# Designing a nanobody against a HEAT repeat protein

The target is a HEAT repeat domain-containing protein from Nostocales: MLSRTIEKYLKLFKYSPNYRETDRIADEMKQEFKASPPSVSEVIQELEKYASNPDYPGAYFIMMAAWSNLSKDYTPILCQILNDESHNGLHESVIELLDVLRDERAIPALSKALTYRWSYDEWFNVPRKSLLALAEIGTPEAKMVIESAAQSPEELISEDANLILDNW

The starting nanobody, numbered sequentially rather than by an antibody scheme, is: QVQLQESGGGLVQAGGSLRLSCAASGYTDNIYRMGWYRQAPGKEREFVAAIIKGYPRNYADSVKGRFTISRDNAKNTVYLQMNSLKPEDTAVYYCAARDRGDPFTLYWGQGTQVTVSS

The two are predicted to dock like this:
């Protein structure tokens, strides 16, 4: 079911003639997921396909499906994707979802993501969003990770960490 | 679903300052990133500054050191403090917002005119 929906929207996006039609198609997809949210197990199955093959198309559509039916049951597969450097193109999106799930099981993967320096990530969004997600989890263990990041030689990371700690 | 309303534009002499505001209303539960873009006559819309929650992300090189983005999370309002304004800063300034998990859609305001006279 979800896999067929992803195939449908991949085709529609590929043949869209302009950005206005692309925006309309995106809105239609969001409404479809809202009206008939995929099950948690369907989302996990599609995430597992992506985890096995980073060229699996439609990764962002899977994430939109996950947003339509939030569950902490996603945390293990999301952490697997975040730990895997071959999936770095989805890391920011994964971290944003972990931020709202606030599952402390994500702390090890978020801590590892603080060390990521992907060449496309000139503003350090992956590590900096990981700090925000750790702050939402808010446990003593998460705080210790943020305190370590406050010592980073990368000014953008250490500044974010200190602001978070100042408002702990 | 989300409405963005800019304010604070106007006419100012070079070297002057303006403060833009953008208030978000409607379904704002998942607004994550907010920012400012600008469009000068005859040019494409260009990025100015962005903020996630209360933490500034980045600035365009042309405004770094002169412009400061900030956010009042309680009011869902983002601000752009513009100092040391130059004639080349003349543009319509647009507020933008992005929902979490939606890589395809930015919400846009209607824009506010900033004119910097020499």
């Amino acid at each position: 079911m979800l896999s067929r929906t992803i195939e449908k929207y991949l085709k529609l996006f590929k043949y869209s003639p302009n950005y206005r039609e692309t925006d309309r198609i995106a809105d239609e997809m969001k409404q479809e997921f809202k009206a008939s949210p995929p099950s948690v197990s369907e989302v996990i199955q599609e995430l597992e396909k992506y985890a096995s093959n980073p060229d699996y198309p439609g990764a962002y559509f899977i994430m939109m499906a996950a947003w339509s039916n939030l569950s902490k049951d996603y945390t293990p597969i999301l952490c697997q994707i975040l730990n895997d450097e071959s999936h770095n193109g989805l890391h920011e999106s994964v971290i944003e979802l972990l931020d709202v799930l606030r599952d402390e099981r994500a702390i090890p993967a978020l801590s590892k993501a603080l060390t990521y320096r992907w060449s496309y990530d000139e503003w350090f969004n992956v590590p900096r969003k990981s700090l925000l997600a750790l702050a939402e989890i808010g446990t003593p263990e998460a705080k210790m990770v943020i305190e370590s990041a406050a010592q980073s030689p990368e000014e953008l990371i250490s500044e974010d960490a200190n602001l978070i700690l100042d408002n702990w | 679903q989300v409405q963005l309303q800019e304010s604070g534009g106007g006419l100012v002499q070079a070297g002057g300052s303006l403060r833009l505001s953008c208030a978000a209303s409607g379904y704002t539960d998942n607004i994550y990133r907010m920012g400012w873009y600008r469009q000068a006559p005859g040019k494409e819309r260009e990025f100015v500054a962005a903020i996630i929650k209360g933490y500034p992300r980045n600035y365009a090189d042309s405004v770094k050191g002169r412009f400061t983005i900030s956010r009042d999370n309680a009011k869902n309002t983002v601000y752009l403090q513009m100092n040391s304004l130059k004639p080349e800063d003349t543009a319509v300034y647009y507020c933008a917002a992005r929902d979490r998990g939606d890589p395809f859609t930015l919400y846009w305001g209607q824009g506010t005119q900033v004119t910097v006279s020499s």

All structures and binding outcomes here are computed predictions, and none comes from an experiment.

1. The first candidate carries R57E in the binder's CDR2. R57 forms a salt bridge with target D160 and, despite their like charges, lies against target R128 and makes a backbone hydrogen bond to it. The variant shows greatly reduced predicted binding. No reliable pose emerges, perhaps because glutamate is shorter and brings negative charge toward D160. The mutation is dropped.

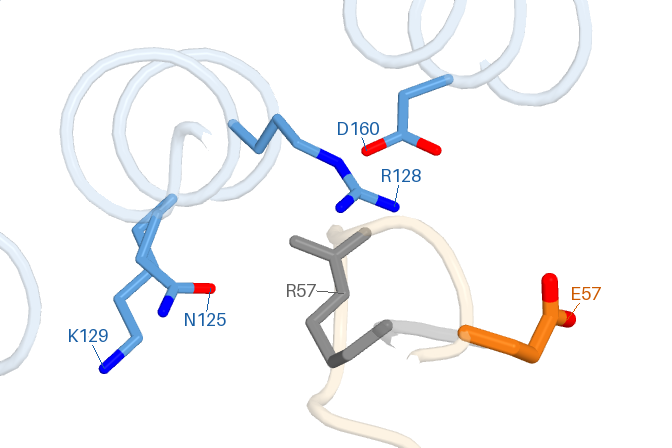
R57E overlaid on the earlier pose near target R128 and D160, with the old side chain gray, the new one orange and target residues blue. These views use one predicted model apiece and draw its polar contacts as dashes; the discussion ignores those that don't recur across predictions.

2. N58P replaces a CDR2 asparagine that rests on W123, in a target loop. Relative to the best design so far, this makes a much poorer predicted binder, with no dependable placement. Proline lacks an amide hydrogen and restricts the backbone, so it may distort this end of CDR2. N58 stays.

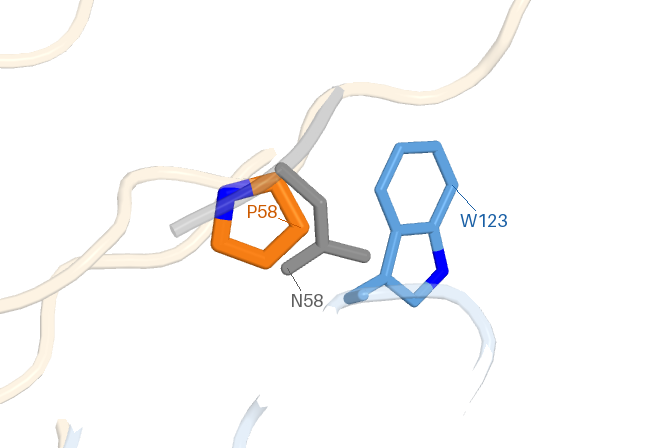
N58P overlaid on the earlier pose beside target W123.

3. I52T alters a CDR2 residue that packs against target L132. In silico, it looks like a major downgrade, and the complex cannot be modelled with confidence. The smaller, more polar threonine probably covers the leucine less well. I52 is retained.

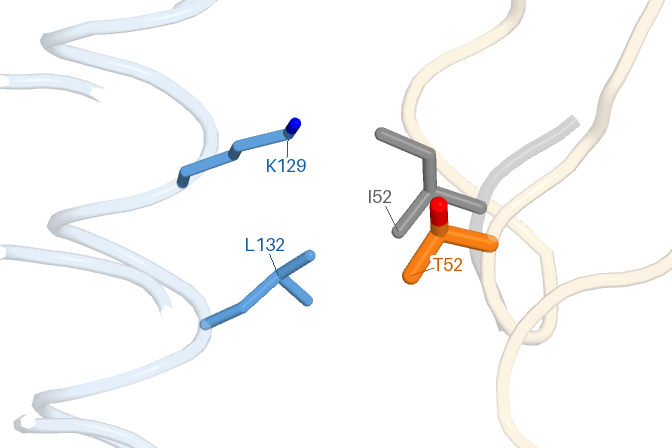
I52T with target K129 and L132.

4. This candidate combines R98T and R100L in CDR3. Binder R98 has no steady target contact, while R100 lies on target W67 and pairs with target D99. The combination seems neutral for predicted binding. T98 also stays clear of the target, L100 touches W67 and E96, and binder P56 loses its backbone hydrogen bond to target R128. Nonpolar packing may offset the missing salt bridge. Neither mutation is kept.

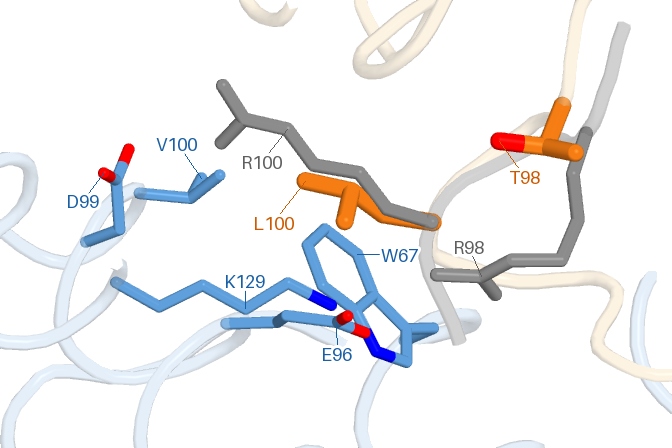
R98T and R100L with target W67, E96, D99, V100 and K129.

5. The binder is changed by G101F, at a CDR3 glycine that only grazes target M64 and W67. What follows is enhanced predicted binding. The ring reaches target K30, K34, M64, W67 and S68, plausibly covering surface that glycine leaves bare. This becomes the best design so far.

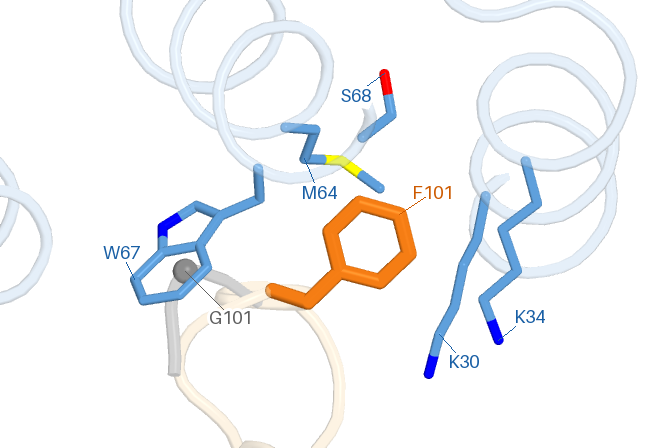
G101F with target K30, K34, M64, W67 and S68.

6. Next comes R100P. Binder R100 now packs on target W67 and E96, hydrogen-bonds to the E96 backbone and pairs with target D99. Once proline is introduced, the modelled interaction weakens sharply, leaving no credible pose. Since leucine was tolerated alongside R98T, backbone strain is a likelier cause than lost charge alone. R100 remains.

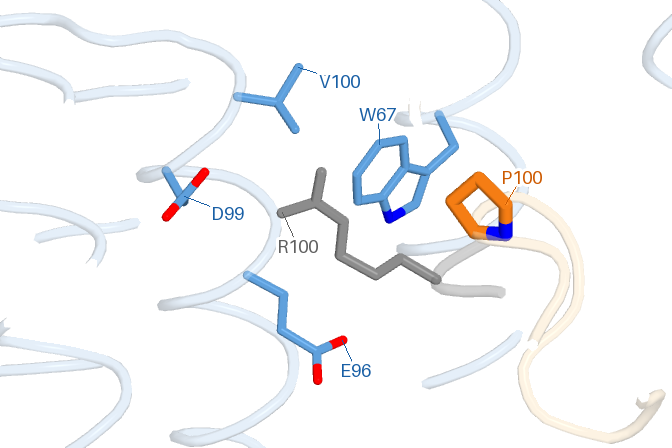
R100P with target W67, E96, D99 and V100.

7. Y27D replaces a CDR1 tyrosine that merely brushes target K34. The variant shows improved predicted binding. D27 forms salt bridges with target K30 and K34, suggesting that these lysines favor a carboxylate over a loosely placed ring. Y27D joins G101F in the best design so far.

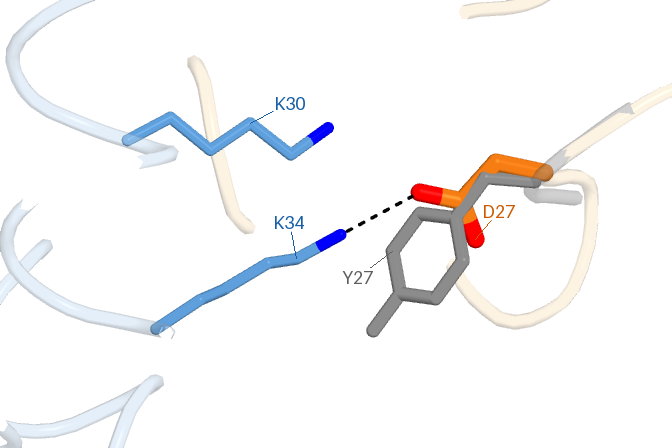
Y27D with target K30 and K34.

8. D99E lengthens the binder's CDR3 aspartate, which pairs with target K30. Compared with the best design so far, the candidate is a poorer predicted binder. E99 keeps the salt bridge, but binder D27 loses target K34. Binder R100 gains contact with target V100 while losing its backbone hydrogen bond to W67 and its packing on E96. The extra methylene may displace neighboring residues, and aspartate stays.

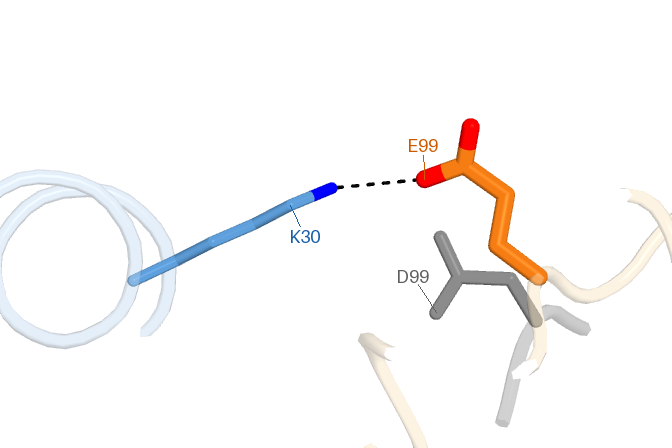
Binder mutation D99E with target K30.

9. N58Y and R100V are tried together, changing the CDR2 residue on target W123 and the CDR3 residue spanning target W67, E96 and D99. In the calculation, the pair looks like a large downgrade. Y58 touches W123 and R128 and hydrogen-bonds to N125, but the new valine touches only W67. Binder R98 gains a salt bridge with target E96, while R57 loses its bridge with D160. The lost polar contacts may outweigh the gains, though neither mutation can be blamed alone. Both are discarded.

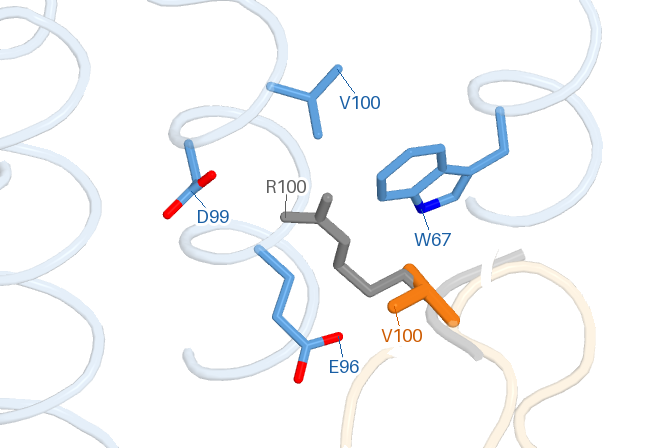
R100V with target W67, E96, D99 and V100.

10. R57N puts a neutral amide in place of the CDR2 arginine that contacts target R128 and D160. It seems to hurt predicted binding severely, and no trustworthy pose is found. Because acidic and neutral replacements both fare badly, charge repulsion cannot be the whole explanation, and arginine's length may matter too. R57 is kept.

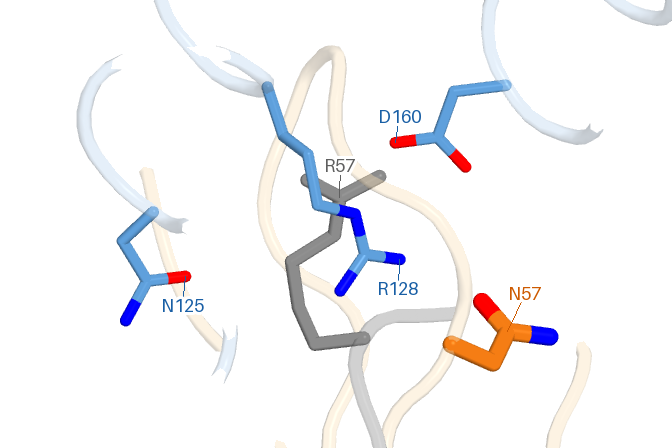
R57N overlaid on the earlier pose near target N125, R128 and D160.

11. F101V removes the CDR3 ring lying across target K30, K34, M64, W67 and S68. The predicted consequence is marked impairment. V101 reaches only W67, binder D27 loses target K34, and binder R100 loses its backbone hydrogen bond to W67. Valine covers less surface, and its branching near the backbone may also disturb the loop. F101 stays.

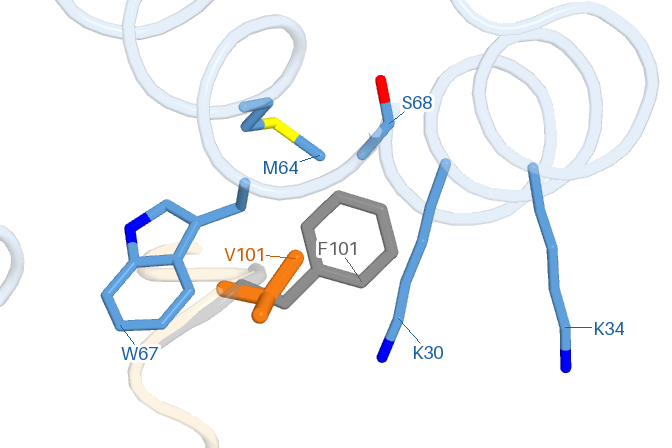
F101V with target K30, K34, M64, W67 and S68.

12. This candidate pairs P56M with F101S. In CDR2, P56 makes a backbone hydrogen bond to target R128, while F101 covers the patch around target W67. With both mutations in place, the modelled interaction strengthens. S101 touches only W67, but M56 packs against target N125, R128, K129 and L132. Binder F47 gains target W123, K53 gains L132, and N58 hydrogen-bonds to R128, although the D27–K34 and R57–D160 binder–target salt bridges disappear. Closer CDR2 packing may compensate for the missing ring, but the mutations' separate effects are unknown. Both enter the best design so far.

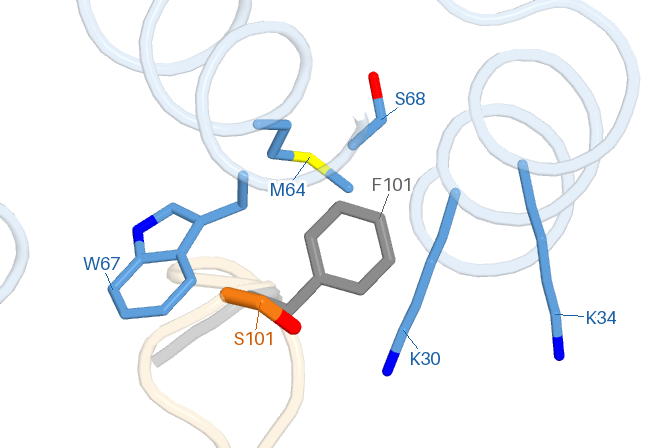
F101S with target K30, K34, M64, W67 and S68.

13. N30D places a charge on a CDR1 residue that touches target W67. The variant shows essentially unchanged predicted binding. D30 has no steady target contact, and binder R100 trades its W67 contacts and E96 packing for target V100 and the backbone of target D99. Binder N58 gains a hydrogen bond to target N125. These shifts may roughly cancel, and N30 is retained.

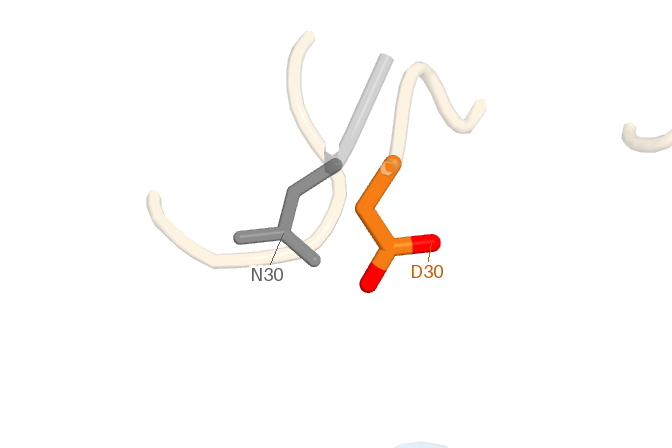
N30D, with the old binder overlaid on the new pose and no target residue near enough to draw.

14. M56P and S101G restore two starting residues, removing the methionine on target N125, R128, K129 and L132 and the serine on W67. Against the best design so far, this gives a far poorer predicted binder. P56 only skims R128 and D160, and G101 skims M64 and W67. Binder R57 regains its bridge with D160, but the contacts that F47, K53 and N58 acquired in candidate 12 vanish. The bridge apparently cannot replace the lost packing. M56 and S101 stay.

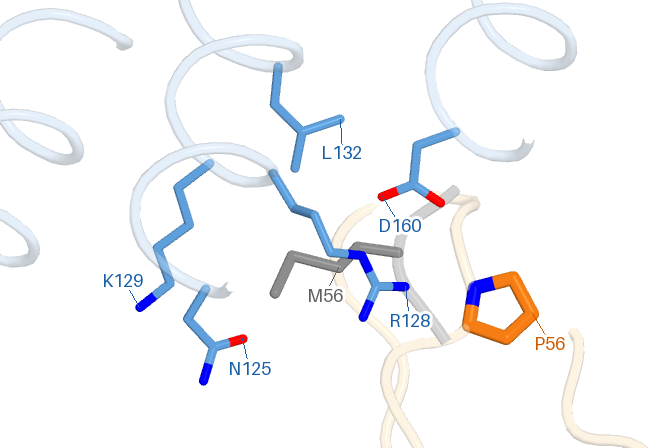
M56P with target N125, R128, K129, L132 and D160.

15. S101V and P103W alter CDR3, where S101 touches target W67 and P103 sits on target Y60 and M64. Computationally, the pair looks like a downgrade. V101 contacts K30 and W67, while W103 keeps Y60 but leaves M64 for E92, S93 and E96. Binder N30, R100 and F104 lose packing on target W67, E96 and M29, respectively. Bulk or branching may shift the loop, though the two effects cannot be separated. Neither mutation is kept.

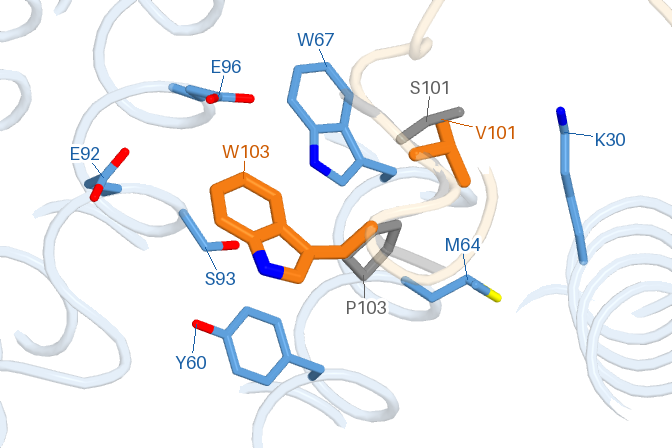
S101V and P103W with target K30, Y60, M64, W67, E92, S93 and E96.

The best design overall is candidate 12, which differs from the start by Y27D, P56M and G101S. It has a confidently modelled interface and is predicted to bind far better than the starting nanobody.

Its sequence is: QVQLQESGGGLVQAGGSLRLSCAASGDTDNIYRMGWYRQAPGKEREFVAAIIKGYMRNYADSVKGRFTISRDNAKNTVYLQMNSLKPEDTAVYYCAARDRSDPFTLYWGQGTQVTVSS

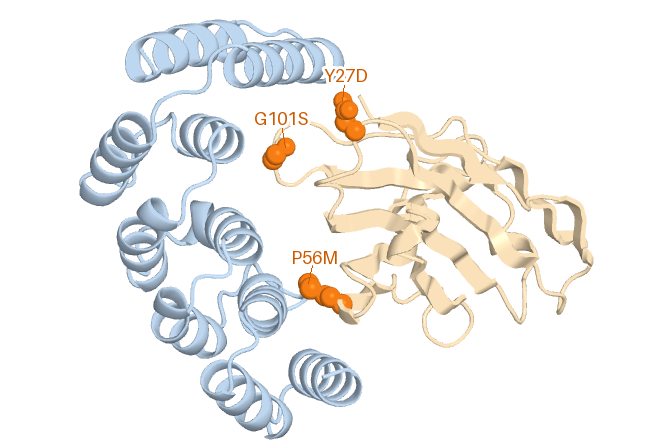
The final complex, with the target pale blue, the binder pale orange and side chains that differ from the start as orange spheres.

The predictions favor a binder that covers two largely helical patches on this target. On the first, CDR2 supplies nonpolar side chains, I52, Y55 and M56, around target L132. Binder K53 pairs with target D99 and E136, while F47 and N58 rest on target W123. Arginine is preferred at binder position 57, even though its salt bridge to D160 is dispensable.

On the second patch, binder P103 sits on target Y60 and M64, and the aromatic F104 lies among target F13, A26, M29, Y60, F61 and M64. Binder R100 spans target W67, E96 and D99, although leucine is tolerated there together with R98T. Position 101 accepts phenylalanine, or serine in the company of M56. Near target K30 and K34, the models favor aspartate at binder positions 99 and 27, though D27 is not among the final design's listed interface contacts.

The predictions argue against proline at binder positions 58 and 100, threonine at 52, glutamate or asparagine at 57, glutamate at 99 and valine at 101. They also disfavor N58Y with R100V, and P103W with S101V, in which new local contacts come with losses elsewhere.